The target is an NADPH-dependent F420 reductase from Candidatus Hadarchaeia. The binder, a 65-residue miniprotein, sits on a site assembled from helices, short stretches of strand and the loops between them.

Target sequence: MIAILGGTGDMGQGLALRWAMAGEKVIIGSRSKEKAEKIAQELSLRIGKPILGDTNLEATRSADFIVMSVPFEGCEKILEEVAPALSMDKIMLSAMVPLKVTDGLLACYSPPAGSAAETVAKLVGNRVRVCSALQTIGAQELQRIDRPIEGDTVVCGDDAQARRQTISYVEKIANLRAIDGGRLCNSRLVEPVTALLIKLTGRYKVPAVGIKFIGLNGSK

Starting binder sequence: SSETPEEKFERDLKLYPIQWKNIFGYVEFSPQVKKDLKELKKKDLERIKRNYKKNLKGEPEEDDF

Nothing here is measured in a lab: every structure and every outcome comes from computational prediction. Each variant is built on the running best, which at first is the starting design.

## Isoleucine at position 37

Is the variant with isoleucine in place of Leu37 predicted to be the better binder?

Result: No, it is predicted to be worse. Leu37 lies in the binder's second helix and only grazes the target's Val101 and Leu106. With isoleucine, the binder cannot be placed reliably, so there are no new contacts to compare. Isoleucine branches close to the backbone and may suit this helix less well. Leucine stays.

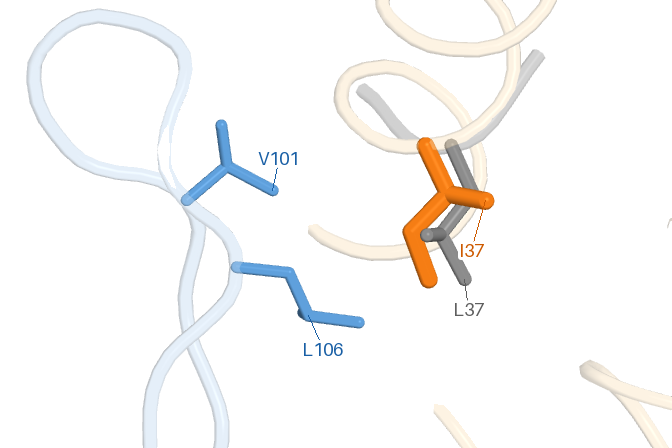
Isoleucine in place of Leu37, with the old side chain gray, the new one orange, and target residues Val101 and Leu106 blue. Dashes in these pictures mark polar contacts in a single prediction; a bond that most other predictions lack is treated as absent in the text.

## Glutamate at position 65

Would glutamate in place of Phe65 make binding weaker or stronger?

Result: Probably neither; the two are predicted to be roughly equal. Phe65, the binder's last residue, brushes the target's Gly104 and Lys199, while glutamate brushes Leu105 instead. Trading an aromatic ring for a charge with so little effect suggests that this side chain contributes little. The mutation is not kept.

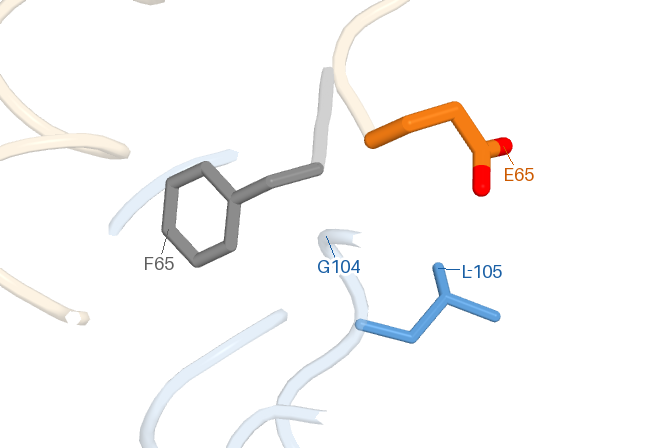
Glutamate in place of Phe65, with target residues Gly104 and Leu105.

## Tryptophan at position 26

Hypothetically, would tryptophan in place of Tyr26 make this binder worse or better?

Result: Far better, by prediction. At the end of the binder's first helix, Tyr26 rests against the target's Gly138, Thr194, Leu197 and Ile198, and hydrogen-bonds to Thr201 and the backbone of Val209. Tryptophan gives up the Val209 bond but keeps the rest, extends the packing to Thr136, Ile137 and Thr201, and adds a backbone-to-backbone hydrogen bond with Ala139. Its larger ring system probably fills the space between the target's loop and helix more completely.

Its neighbours adjust too. The binder's Gly25 gains a backbone bond with the target's Gln140, binder Asn22 moves its hydrogen bond from target Pro207 to Val206, and binder Ile23 shifts from target Ile198 to Gly202. This variant becomes the running best.

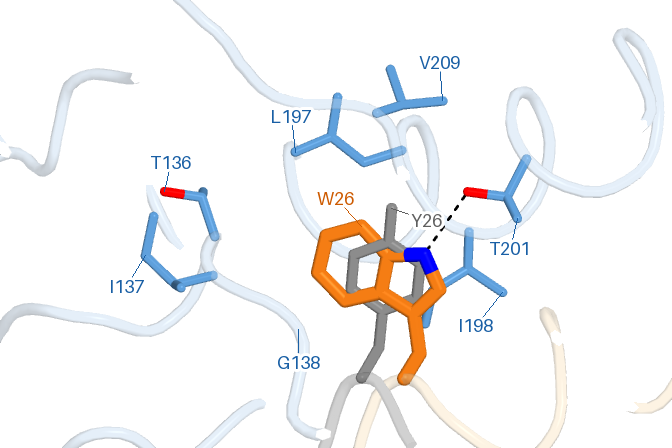
Tryptophan in place of Tyr26, with target residues including Thr136, Ile137, Leu197, Ile198 and Thr201.

## Phenylalanine at position 37

If phenylalanine were put in place of Leu37, would binding suffer?

Result: Yes, predicted binding suffers. In the running best, Leu37 leans on the target's Val101, and phenylalanine reaches both Val101 and Leu106. The contacts do not explain the loss, but they do show that touching more of the target need not help. Leucine is retained.

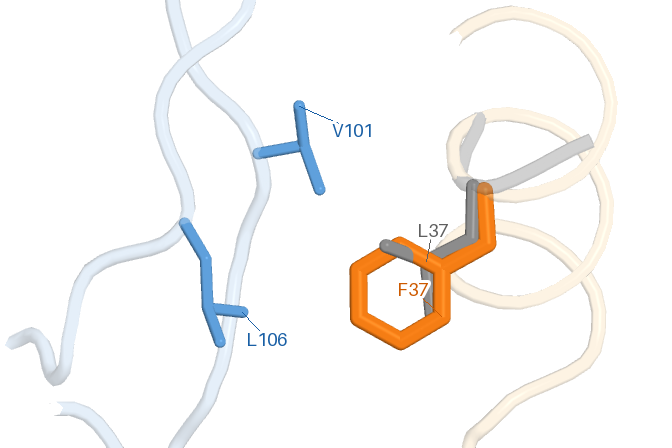
Phenylalanine in place of Leu37, with target residues Val101 and Leu106.

## Phenylalanine at position 26

Should phenylalanine in place of Trp26 be considered a downgrade from the running best?

Result: Yes, a predicted downgrade. Phenylalanine preserves much of the packing and the backbone bond with the target's Ala139, but it loses touch with Ile137 and Thr201, and its ring has no hydrogen-bond donor. Elsewhere, binder Gly25 loses its bond to target Gln140, and binder Leu40 leaves target Val101. A smaller ring seems to fill this site less well, and tryptophan stays.

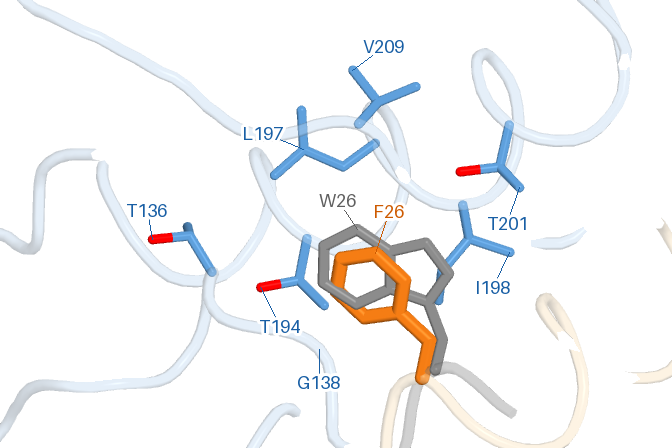
Phenylalanine in place of Trp26, with target residues including Thr136, Thr194, Leu197, Ile198 and Thr201.

## Aspartate at position 33

What does aspartate in place of Val33 do to the interaction?

Result: It loosens the modelled interaction greatly. Val33, in the second helix, sits lightly against the target's Leu99, Lys100, Val101 and Leu106, a mostly nonpolar patch. Aspartate brings a negative charge close to the target's Glu73. Repulsion is a likely cause, perhaps compounded by aspartate's poor fit within helices. The mutation is dropped.

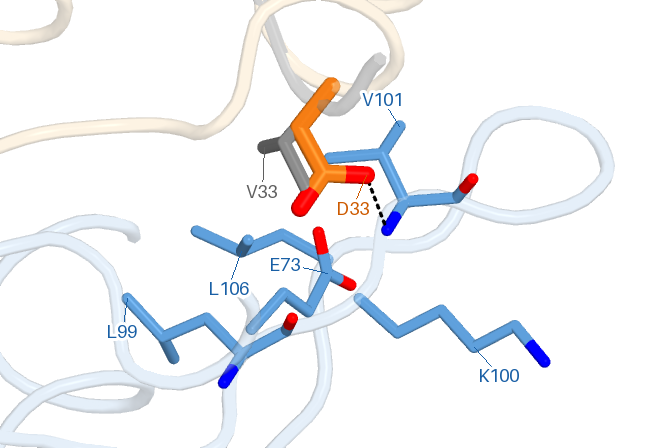
Aspartate in place of Val33, with target residues Glu73, Leu99, Lys100, Val101 and Leu106.

## Phenylalanine at position 30

Is the variant with phenylalanine in place of Ser30 predicted to bind better?

Result: No, it is predicted to be far worse. Ser30 lies in the loop between the binder's helices, just within reach of the target's Pro71 and Glu73. The variant has no dependable bound arrangement, so we can only infer that a bulky ring crowds this spot or disturbs the loop. Serine stays.

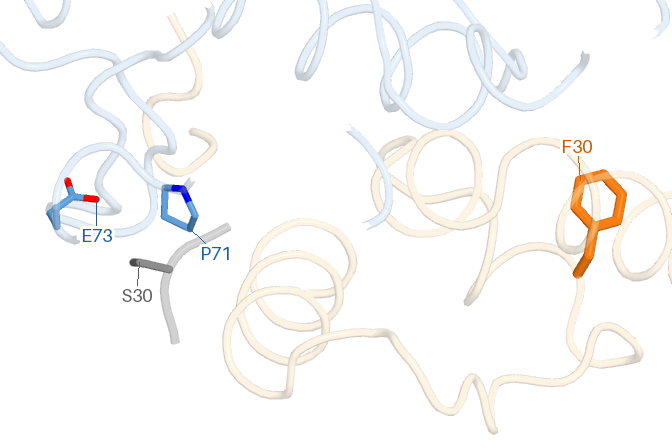
Phenylalanine in place of Ser30, laid onto the earlier design's pose, with target residues Pro71 and Glu73.

## Positions 26, 28 and 29

Would serine in place of Trp26, valine in place of Glu28 and isoleucine in place of Phe29 together make binding weaker or stronger?

Result: Much weaker, the prediction says. In the running best, Trp26 packs broadly, Glu28 meets the target's Gly9 and Pro71 and hydrogen-bonds to the backbone of Asp10, and the binder's Phe29 covers target Leu99 and Ile198. The variant finds no convincing position on the target. Removing both rings and the carboxylate plausibly strips away much of the interface, though no single mutation can be blamed. None is kept.

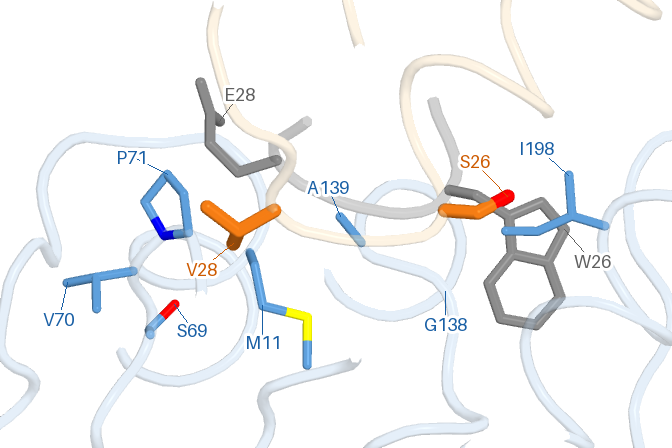
Serine in place of Trp26 and valine in place of Glu28, with target residues including Met11, Pro71, Ala139 and Ile198.

## Arginine at position 26

Suppose we put arginine in place of Trp26: would the binder be worse or better?

Result: Worse, as modelled. Arginine still lies against the target's Leu197 and Ile198 and hydrogen-bonds to the backbones of Thr136 and Val209, but the wider packing and the Ala139 bond disappear. Binder Gln19 shifts from target Gly202 to Thr201, and binder Asn22 loses its bond to target Val206. New polar bonds apparently cannot replace a broad, rigid ring, so tryptophan remains.

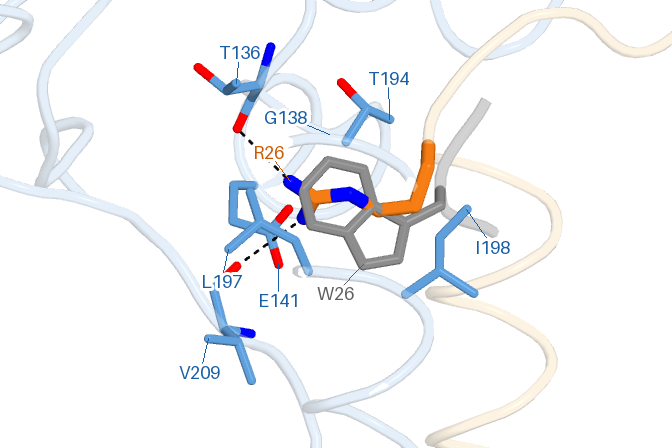
Arginine in place of Trp26, with target residues including Thr136, Leu197, Ile198 and Val209.

## Methionine at position 27

With methionine in place of Val27, would binding suffer?

Result: No, predicted binding improves. Val27, at the start of the binder's connecting loop, scarcely reaches the target's Leu99. Methionine settles against both Val97 and Leu99, probably because its longer, flexible, nonpolar side chain spans the gap. The gain comes even though binder Asn22 loses a hydrogen bond to target Gln140 and binder Leu37 comes away from target Val101. This is the new running best, carrying Trp26 and Met27.

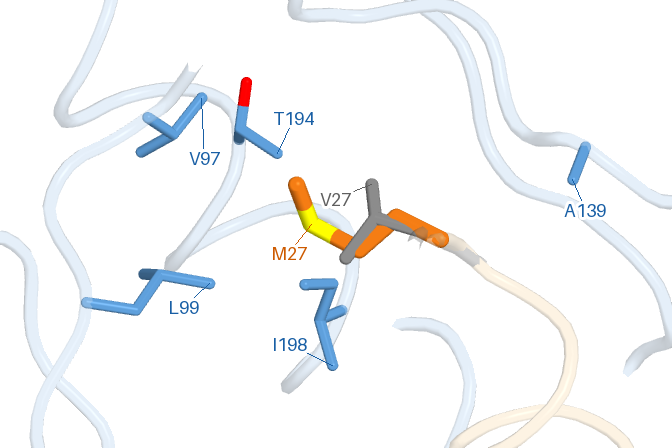
Methionine in place of Val27, with target residues including Val97, Leu99 and Ile198.

## Positions 23, 28 and 30

Is it a downgrade to put glutamine in place of Ile23, lysine in place of Glu28 and glutamine in place of Ser30?

Result: Yes, a large predicted downgrade. Beforehand, Ile23 touches the target's Gly202, Glu28 bonds to the backbone of target Asp10, and Ser30 skims target Pro71 and Glu73. Afterwards, the binder's placement is too uncertain to read. Lysine's side chain cannot accept a hydrogen bond as glutamate's can, which may matter, but the effects cannot be separated. The running best stands.

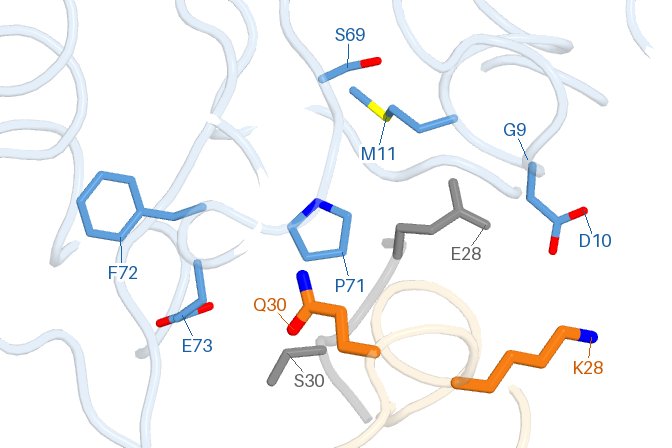
Lysine in place of Glu28 and glutamine in place of Ser30, laid onto the earlier design's pose, with target residues including Gly9, Asp10, Pro71 and Glu73.

## Glutamine at position 26

What happens to the interaction with glutamine in place of Trp26?

Result: It is predicted to loosen. Glutamine keeps the backbone bond with the target's Ala139 and the contacts with Ile198 and Thr201, and it newly touches Ala208 and bonds to the backbone of Pro207. However, it leaves Gly138, Thr194 and Leu197. As with arginine, lost packing seems to outweigh added hydrogen bonding. Tryptophan is kept.

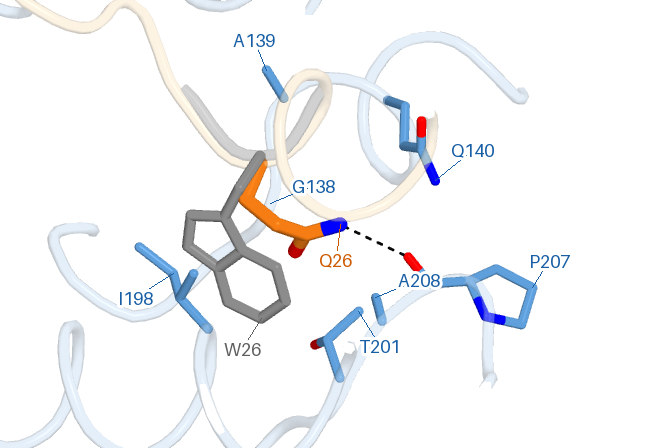
Glutamine in place of Trp26, with target residues including Ala139, Ile198, Thr201, Pro207 and Ala208.

## Proline at position 25

Is the variant with proline in place of Gly25 expected to be the better binder?

Result: No, it is expected to be worse. Gly25, late in the first helix, makes only light contact with the target's Ala139 and Gln140. Proline presses against Gln140, while binder Gln19 loses its bond to the backbone of target Gly202. Proline restricts the backbone and has no amide hydrogen, so it may distort the helix beside Trp26. Glycine stays.

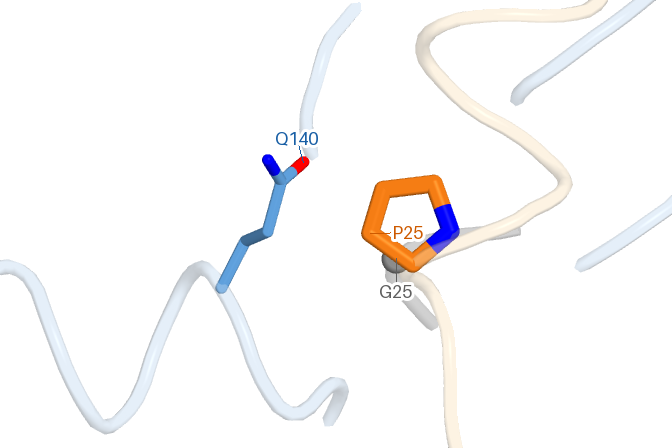
Proline in place of Gly25, with target residue Gln140.

## Alanine at position 12

Would the variant with alanine in place of Asp12 bind more weakly than the running best, or more strongly?

Result: Probably neither; predicted binding is about equal. Neither residue makes lasting contact with the target from this part of the first helix. Binder Asn22 regains its hydrogen bond to target Gln140, without evident benefit. The mutation is not carried forward.

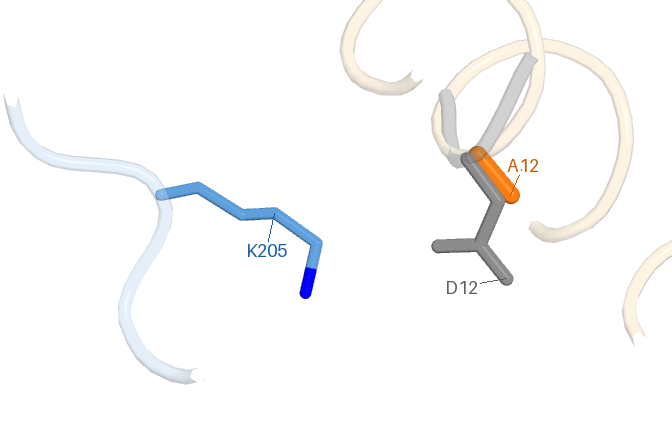
Alanine in place of Asp12, with target residue Lys205.

## Positions 23, 26 and 27

Would tryptophan in place of Ile23, phenylalanine in place of Trp26 and isoleucine in place of Met27 make the binder worse or better?

Result: Far worse, by prediction. Trp23 trades the target's Gly202 for Leu106, Ile198 and Lys199, bonding to the backbone of Ile198. Phe26 loses target Thr201 but picks up Thr136 and Ile137, and Ile27 meets target Val97 and Leu99 as methionine does. These contacts do not account for so large a drop. Phenylalanine at 26 is unfavorable by itself in an earlier variant, but its share here is unknown. All three are set aside.

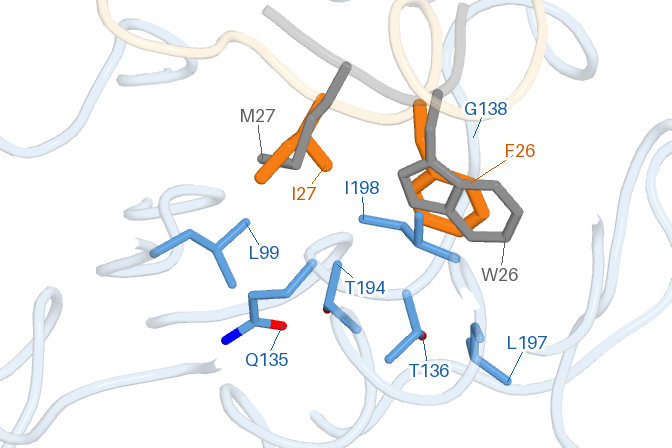
Phenylalanine in place of Trp26 and isoleucine in place of Met27, with target residues including Leu99, Thr136, Leu197 and Ile198.

## Positions 19, 28 and 51

If we put lysine in place of Gln19, aspartate in place of Glu28 and aspartate in place of Asn51, would binding suffer?

Result: No, binding is predicted to improve. Lys19, in the first helix, stays against the target's Gly202 and Lys205 but lacks glutamine's bond to the Gly202 backbone. Asp28 keeps glutamate's contacts, now packs against target Asp10 and adds a bond to the backbone of target Met11. Position 51, in the second helix, has no steady contact either way. Binder Asn22 also gains a bond to target Gln140 and contact with Val206.

The shorter acid at 28 may fit the target's backbone amides better, despite the like charge of Asp10 nearby, but no variant isolates it. All three mutations are kept.

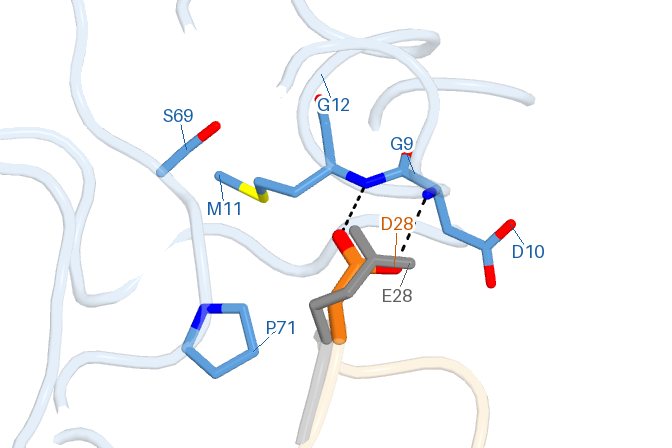
Aspartate in place of Glu28, with target residues Gly9, Asp10, Met11, Gly12, Ser69 and Pro71.

## What this target wants

The best design overall carries Lys19, Trp26, Met27, Asp28 and Asp51, and is predicted to bind far better than the start.

Final binder sequence: SSETPEEKFERDLKLYPIKWKNIFGWMDFSPQVKKDLKELKKKDLERIKRDYKKNLKGEPEEDDF

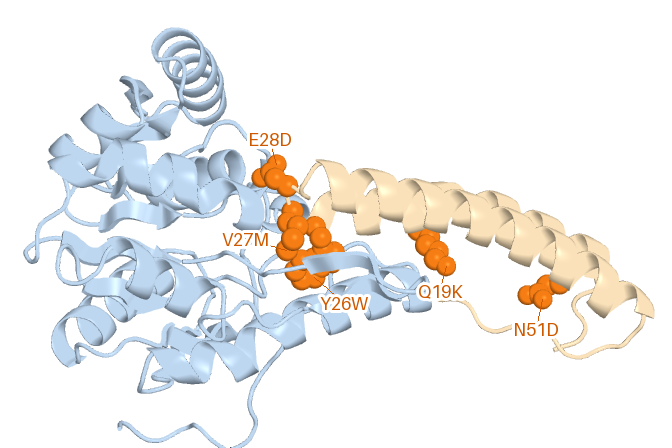
The whole final complex, with the target pale blue, the binder pale orange, and side chains that differ from the start as orange spheres.

The predictions favor, above all, tryptophan at binder position 26, spread between the target's Thr136 to Gly138 loop and its Thr194 to Thr201 helix. Tyrosine, phenylalanine, arginine and glutamine all do less well. In the binder's loop, they favor a long nonpolar side chain at 27, facing target Leu99. The best design also has an acid at 28, bonded to the backbone of target Asp10 and Met11, and an aromatic ring at 29 against target Leu99 and Ile198, though both positions are varied only in combinations.

Around this core, binder Leu15, Lys19, Asn22 and Ile23 line the target's Gly202 to Pro207 stretch, binder Asp36 and Leu40 rest on target Val101, and binder Asp63 and Asp64 form salt bridges with target Arg203. Positions 12 and 65 tolerate the mutations tried. The predictions argue against proline at 25, a bulky ring at 30, a negative charge at 33 near the target's Glu73, and isoleucine or phenylalanine in place of Leu37.